# Side-chain replacements in a minibinder against an immunity protein 63 domain

The target is an immunity protein 63 domain-containing protein from Weeksellaceae.

Target sequence: MESQKLEIQINELADKIDVPLGLIPKINEANDYAKPFIDVGVGDIFYYVIRECGVEYERILYKDKDELLYRIFKDITFEMVANDELKNRNNHQDFRIILFKKQEELMRLLDDHWGGLIKSENDKYME

Starting binder sequence: NKKEEIEEVKKEGIAAWKAIEEFFADAQKFLKELEEKAKEEGESKEEIEEVAERERRKLINEYMKEQRKFDKRMKKAEQ

Folding the sequences together gives this model.
């Protein structure tokens, strides 16, 4: 029940910015390609998990679904914009600036508050 | 002193991002050369894109690992 509601929310947000299917995290299903997946715990507790080659190196607890969704799409949008920038062979601009700007734009399309949050986080690295 | 620790972590993060930017630029040159060599050897567009996608995924995973390490350190410093 809770995993179905979460999956629906993830897919609805992903559709808004045309997320490739391979970037959408699985729920209660591990992967070994360092792609995040989500374990749903008891009582509306969520774990954001990253595993590579059978080794689990991150397991982050979320009690707030909105905070989990923010983290999910923070990572998705970064991967989307990084992939686009790696395809651009003639880019002479600062990749940090380009990545942060494009990531913020995508996050703001999902939720204006998320746009403000990601901008605030990324600005810490520009000073 | 938490304020000094936060400032130290910020400096490390900026330096790490600059190093990653240089790596990212080198990765673009590598991927371009990989694609050109594959074209010269007569590989199909599908084969070239499959290899390029795999290499891009590896490079992006490296970026994300470093960013996650830094985010963890920043959160600890801000506590």
């Amino acid at each position: 029940m809770e995993s179905q509601k979460l999956e629906i929310q993830i897919n609805e947000l992903a559709d808004k910015i045309d997320v490739p299917l391979g970037l959408i995290p699985k729920i209660n299903e591990a992967n070994d390609y360092a792609k995040p997946f989500i374990d749903v715990g008891v009582g509306d507790i969520f774990y954001y998990v990253i595993r590579e080659c059978g080794v689990e190196y991150e397991r982050i607890l979320y009690k707030d679904k909105d905070e989990l969704l923010y983290r999910i799409f923070k990572d998705i949008t970064f991967e989307m914009v990084a992939n686009d920038e790696l395809k651009n062979r003639n880019n002479h601009q600062d990749f940090r600036i380009i990545l942060f700007k494009k990531q913020e734009e995508l996050m703001r399309l999902l939720d204006d508050h998320w746009g403000g949050l990601i901008k605030s986080e990324n600005d810490k690295y520009m000073e | 002193n938490k304020k000094e620790e936060i400032e130290e972590v910020k400096k490390e993060g900026i330096a790490a991002w600059k190093a990653i930017e240089e790596f990212f630029a080198d990765a673009q040159k590598f991927l371009k050369e990989l694609e050109e060599k594959a074209k010269e050897e007569g590989e199909s567009k599908e084969e070239i894109e499959e290899v390029a996608e795999r290499e891009r995924r590896k490079l992006i995973n490296e970026y994300m690992k470093e960013q996650r390490k830094f985010d963890k350190r920043m959160k600890k410093a801000e506590q």

All structures and outcomes here are computed predictions, and none has been tested in the laboratory.

## I14V

What happens when the binder's Ile14 is shortened to valine? The replacement is predicted to be tolerated, and the starting design remains the reference, the design on which each variant is built and against which it is judged. Ile14 rests on the target's Tyr125 and Glu127, while valine reaches only Glu127, so the contact from this position to Tyr125 seems dispensable.

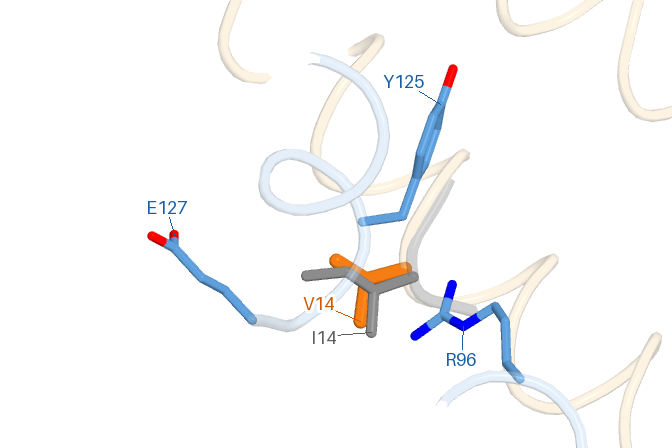
I14V, with the old side chain in gray, the new one in orange and the target's Arg96, Tyr125 and Glu127 in blue. These views use one predicted model apiece and draw its polar contacts as dashes; only those that persist from model to model count as bonds in the text.

## E21A

How does the binder fare with alanine in place of Glu21? Predicted binding is about the same, and the reference stays. Glutamate forms a salt bridge with the target's Arg96 and a hydrogen bond to its backbone, whereas alanine only grazes the area. Glutamate also lies near the target's negative Asp94, so relief from that repulsion may offset the lost bonds.

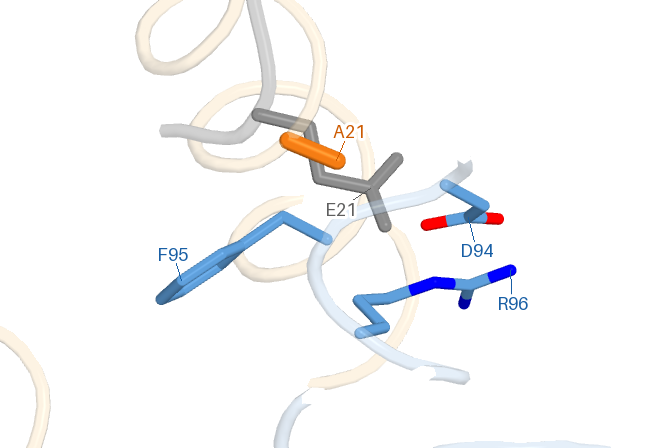
E21A beside the target's Asp94, Phe95 and Arg96.

## F24Y/K32W/D71Q

What comes of combining tyrosine at binder position 24, tryptophan at 32 and glutamine at 71? This variant is predicted to bind more weakly and is dropped. Tyr24 gains a hydrogen bond to the backbone of the target's Glu85 but leaves Ala82, and Trp32, like the lysine before it, hardly meets the target's Arg89. Gln71 gives up the aspartate's salt bridge to the target's Lys74 and hydrogen bond to Tyr125. That loss is a plausible cause, though the replacements cannot be judged separately.

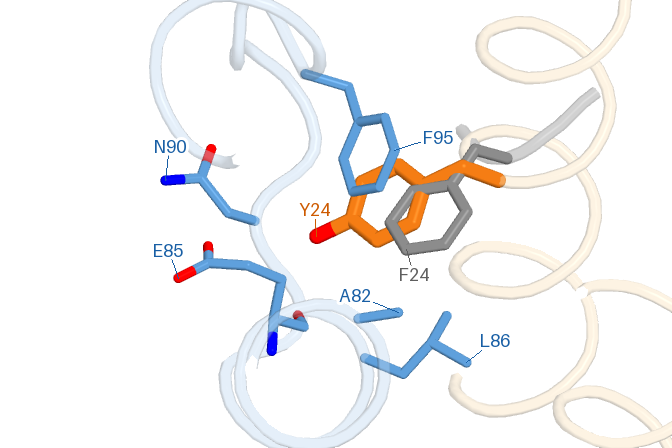
F24Y among the target's Ala82, Glu85, Leu86 and Phe95.

## F24H

And if the binder's Phe24 alone becomes histidine? The variant is predicted to bind more tightly and becomes the reference. His24 loses the target's Ala82 but still lies against Glu85, Leu86 and Phe95. Elsewhere, the binder's Ile20 and Tyr63 now meet Phe95, and its Lys10 meets the target's Lys124. A smaller, more polar ring may suit this partly charged patch and let its neighbors settle closer.

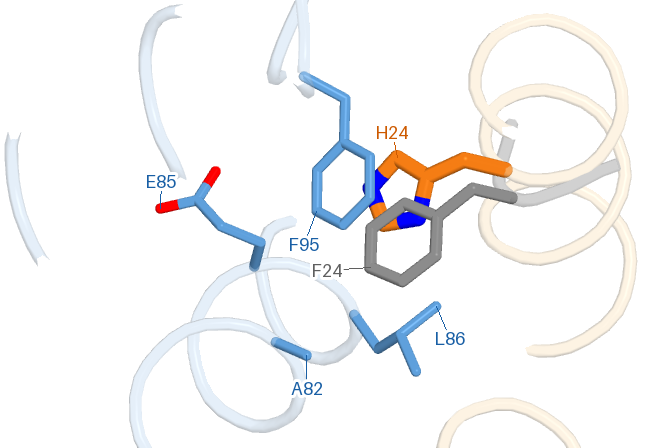
F24H with the target's Ala82, Glu85, Leu86 and Phe95.

## W17F

What does exchanging the binder's Trp17 for phenylalanine do? It is predicted to impair binding, so tryptophan stays. The broad indole ring spans the target's Phe78, Phe95, Arg96, Leu99, Phe100 and Tyr125, while phenylalanine keeps only Arg96 and Tyr125. The smaller ring probably leaves this largely hydrophobic pocket underfilled.

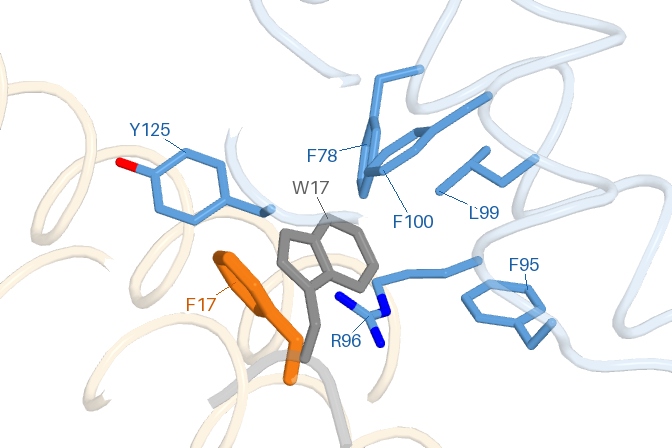
W17F amid the target's Phe78, Phe95, Arg96, Leu99, Phe100 and Tyr125.

## G13A

How does a methyl group at the binder's Gly13 affect the design? Alanine is predicted to be damaging and is not kept. It presses on the target's Tyr125, which glycine scarcely reaches, while the binder's Ile14 loses Tyr125 and its Ile20 loses the target's Phe95. Although alanine generally favors helices and new polar contacts appear elsewhere, the methyl may act as a wedge at a close approach.

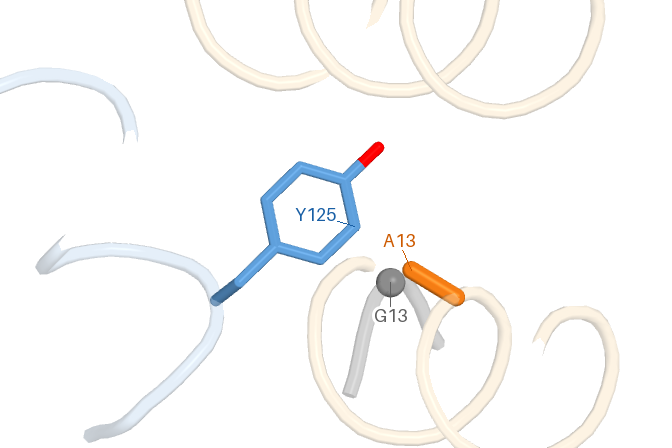
G13A next to the target's Tyr125.

## E21M

What if the binder's Glu21 becomes methionine? Weaker binding is predicted, and the reference keeps glutamate. Methionine lies against the target's Asp94 and Arg96 without the salt bridge or hydrogen bond. Alanine also lacks those bonds and is tolerated, so the likelier problem is a bulky nonpolar chain among charged residues.

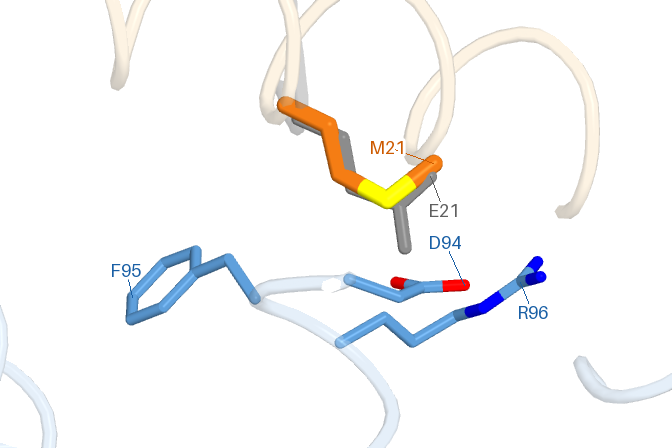
E21M beside the target's Asp94, Phe95 and Arg96.

## Q28R

How does arginine compare with the binder's Gln28? The variant is predicted to bind more weakly and is set aside. Glutamine hydrogen-bonds to the backbone of the target's Glu85 and Asn88 and leans on Leu86. Arginine only brushes Leu86, Arg89 and Asn91, perhaps because it is too long for those bonds and shares the charge of Arg89.

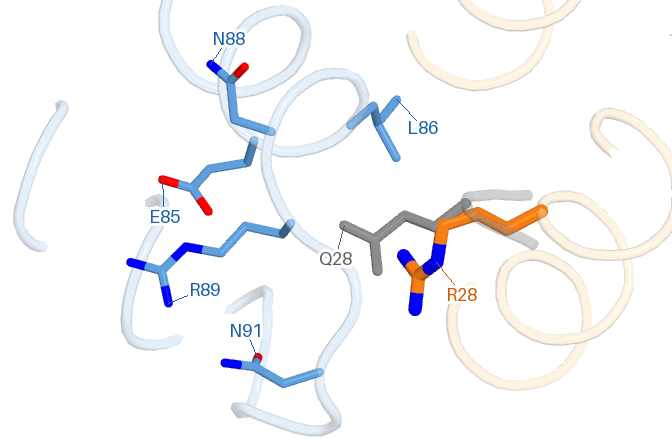
Q28R near the target's Glu85, Leu86, Asn88, Arg89 and Asn91.

## K10I

What follows when the binder's Lys10 gives way to isoleucine? Predicted binding hardly moves, leaving the reference as it is. Either side chain rests against the target's Lys124, which suggests that lysine contributes here mainly through its hydrocarbon stem.

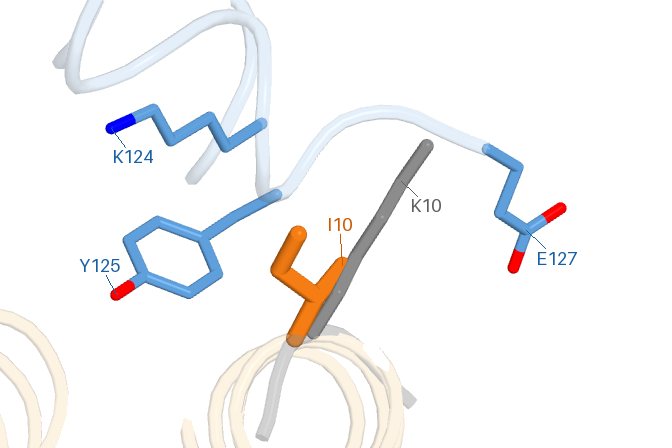
K10I with the target's Lys124, Tyr125 and Glu127.

## I14Y

What is the effect of tyrosine in place of the binder's Ile14? The replacement is predicted to impair binding and is discarded. The ring leaves the target's Tyr125 and Glu127 for Arg96, and the binder's Glu21 loses its packing and backbone hydrogen bond there. Since the smaller valine is tolerated, crowding around Arg96 is a reasonable explanation.

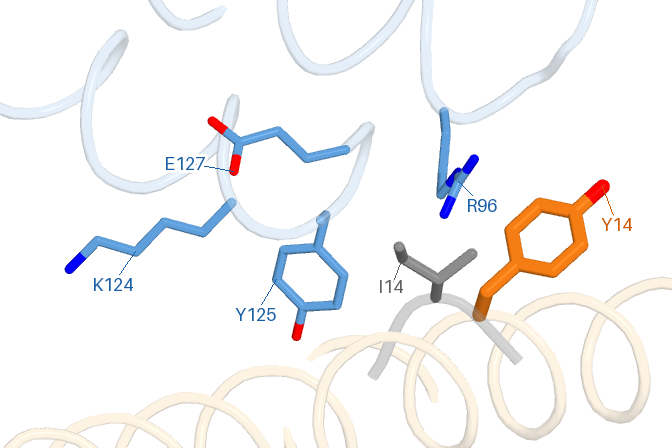
I14Y among the target's Arg96, Lys124, Tyr125 and Glu127.

## L31I/K65S/R68F

How do isoleucine at binder position 31, serine at 65 and phenylalanine at 68 work together? They are predicted to be severely damaging, and none is kept. Ile31 loses the leucine's contact with the target's Leu86, and Ser65 loses the lysine's salt bridge to the target's Glu52. Phe68 spreads over the target's Ile50, Tyr57, Glu58, Ile60 and Arg71, but forfeits the arginine's salt bridge to Asp75. The added packing apparently cannot repay the combined losses.

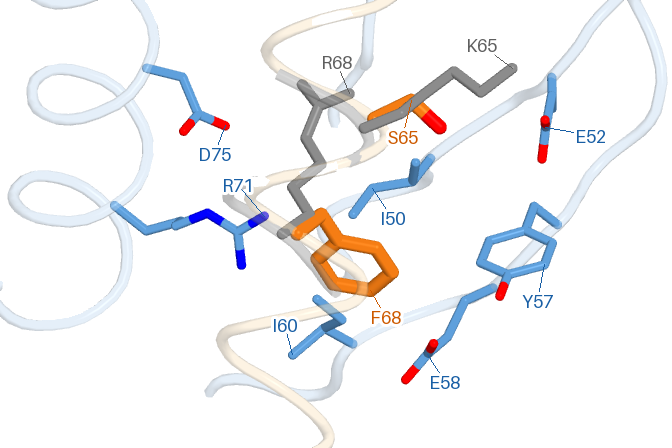
R68F and K65S with target residues including Ile50, Glu52, Tyr57 and Asp75.

## A27E

What does glutamate do in place of the binder's Ala27? It is predicted to weaken binding, so alanine remains. Alanine sits at the fringe of the target's Leu86, and glutamate finds no lasting partner. Contacts shift farther along the helix, where the binder's Ile20 leaves the target's Phe95, but the local contacts do not clearly explain the result.

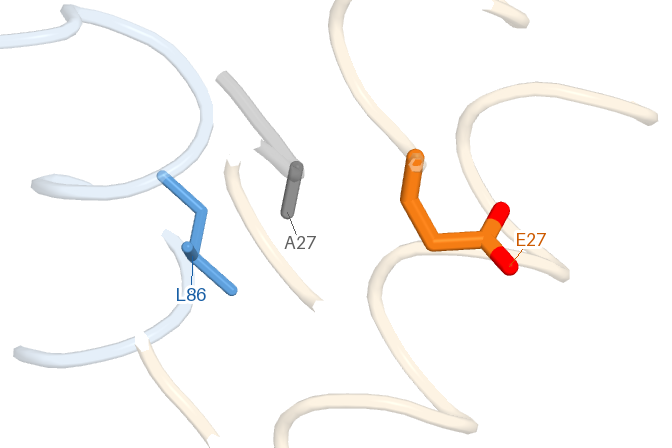
A27E near the target's Leu86.

## K32W/R56Q/K65E

What happens with tryptophan at binder position 32, glutamine at 56 and glutamate at 65? This variant is predicted to bind much more weakly and is rejected. Trp32 now leans on the target's Arg89, and Gln56 preserves the arginine's contacts with the target's Asn83, Leu86 and Lys87. Glu65, however, turns a salt bridge with the target's Glu52 into a meeting of like charges, and the binder's Arg68 loses its bridge to the target's Asp75. The charge reversal is the leading suspect, although it is not tested alone.

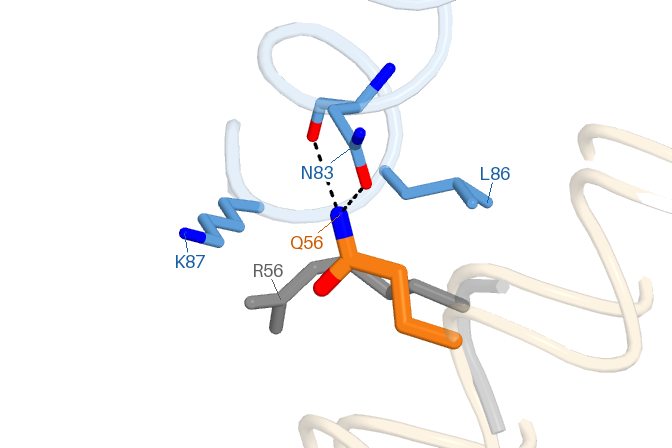
R56Q against the target's Asn83, Leu86 and Lys87.

## K10R/M64L/F70N

What happens with arginine at binder position 10, leucine at 64 and asparagine at 70? This variant is predicted to bind much more tightly and becomes the reference, with His24 retained. Arg10 keeps the lysine's packing against the target's Lys124 and adds hydrogen bonds to the backbone of Lys124 and Met126, plus a salt bridge to Glu127.

Leu64 stays on the target's Phe78 but drops the methionine's contact with Asp75. Asn70, like phenylalanine, lies against the target's Tyr125 and hydrogen-bonds to it through the binder's backbone. Arginine's branched, hydrogen-donating tip offers the most visible explanation, but the gain belongs to the replacements as a set.

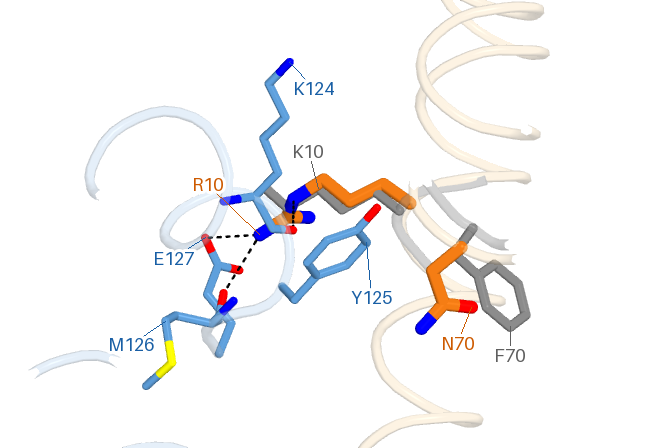
K10R and F70N around the target's Lys124, Tyr125, Met126 and Glu127.

## K18R

How does the design respond when the binder's Lys18 becomes arginine? The replacement is predicted to be neutral, and the reference is unchanged. Lysine only skims the target's Arg96. Arginine reaches the target's Glu127 for a salt bridge but also approaches the positive Arg96, so attraction and repulsion may cancel.

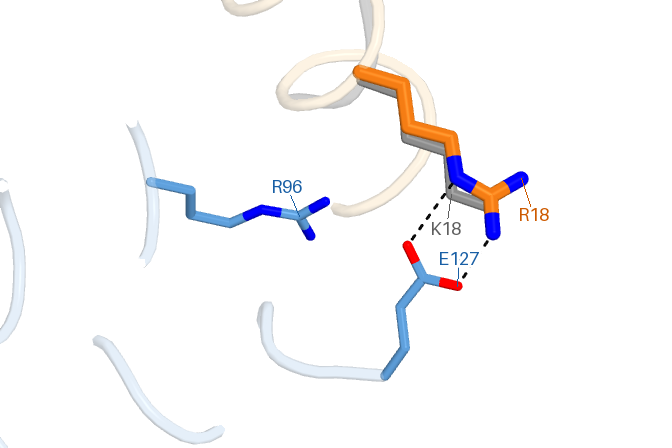
K18R with the target's Arg96 and Glu127.

## L31F/E35D/D71Y

What results from phenylalanine at binder position 31, aspartate at 35 and tyrosine at 71? The combination is predicted to impair binding greatly and is not carried forward. Phe31 has little of the leucine's contact with the target's Leu86, and the shorter Asp35 loses the salt bridge to the target's Arg89. Tyr71 rests on the target's Glu121 instead of bonding to Lys74 and Tyr125. Any of these losses could contribute.

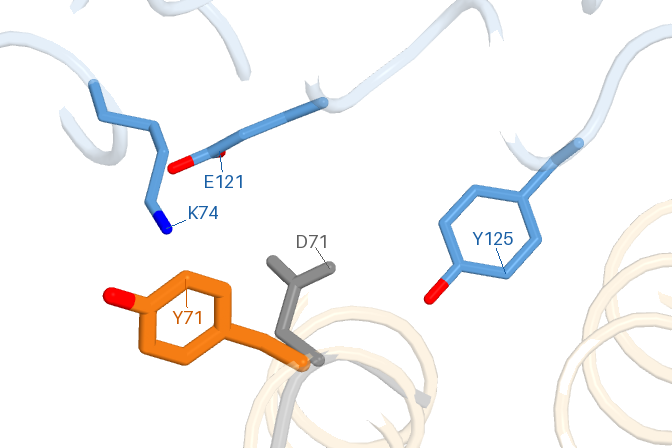
D71Y beside the target's Lys74, Glu121 and Tyr125.

## I14V with Arg10, His24, Leu64 and Asn70

How does valine at binder position 14 behave in the current reference? It is again predicted to be tolerated, and isoleucine stays. Here Ile14 touches the target's Tyr125, while valine touches Tyr125 and Glu127. The agreement between backgrounds suggests that either compact aliphatic side chain serves.

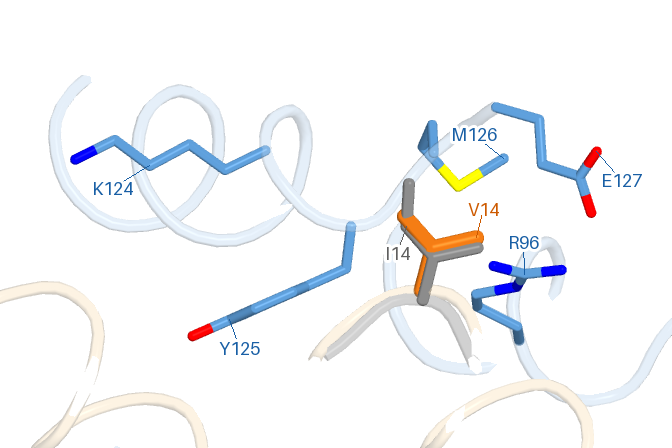
I14V near the target's Arg96, Lys124, Tyr125, Met126 and Glu127.

## L31R

What if arginine replaces the binder's Leu31? Far weaker binding is predicted, so leucine is retained. Leucine sits against the target's Leu86, whereas arginine abandons it and barely reaches Lys87. Farther away, the binder's Trp17 loses the target's Tyr125, and its Glu21 loses packing and a hydrogen bond at the target's Arg96. The leucine pairing may therefore help seat the whole first helix.

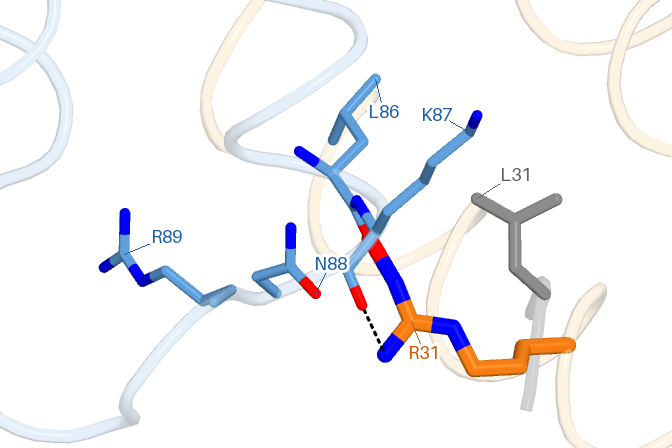
L31R by the target's Leu86, Lys87, Asn88 and Arg89.

## What this target wants from a binder

The best design overall carries K10R/F24H/M64L/F70N and is predicted to bind much more tightly than the starting design.

Final binder sequence: NKKEEIEEVRKEGIAAWKAIEEFHADAQKFLKELEEKAKEEGESKEEIEEVAERERRKLINEYLKEQRKNDKRMKKAEQ

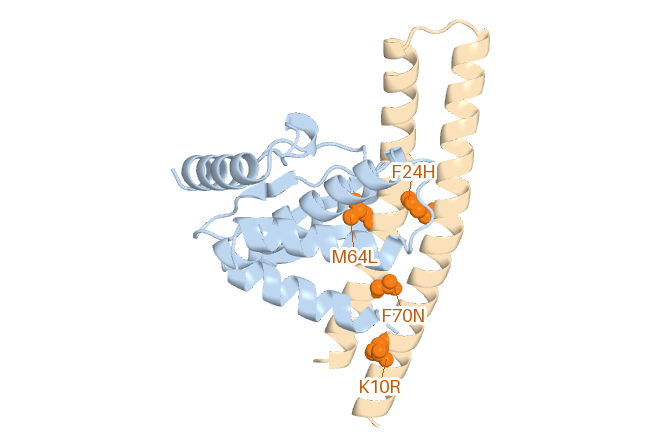
The final complex, with the target in pale blue, the binder in pale orange and the side chains of K10R/F24H/M64L/F70N as orange spheres.

The predictions favor a well-fitted hydrophobic center. On the binder's first helix, Trp17 fills the pocket around the target's Phe78, Phe95 and Phe100, and Leu31 covers the target's Leu86. Between them, histidine is preferred to phenylalanine at binder position 24. The second helix extends this surface with Leu59, Ile60 and Tyr63, which are never varied, and with Leu64.

Around the center, the predictions favor matched charges and hydrogen bonds to exposed backbone. The binder's Arg10 engages the target's C-terminal residues, and its Gln28 bonds to the backbone of the target's Glu85 and Asn88. The binder's positive Lys65 and Arg68 face the target's Glu52 and Asp75, while its negative Glu35 and Asp71 face the target's Arg89 and Lys74. Support for these charge pairs, as for Arg10, Leu64 and Asn70, comes only from combined replacements.

The predictions disfavor added bulk at binder positions 13 and 14, a smaller ring at 17, methionine at 21, glutamate at 27, and arginine at 28 or especially 31. They leave room for valine at 14, arginine at 18 and alanine at 21.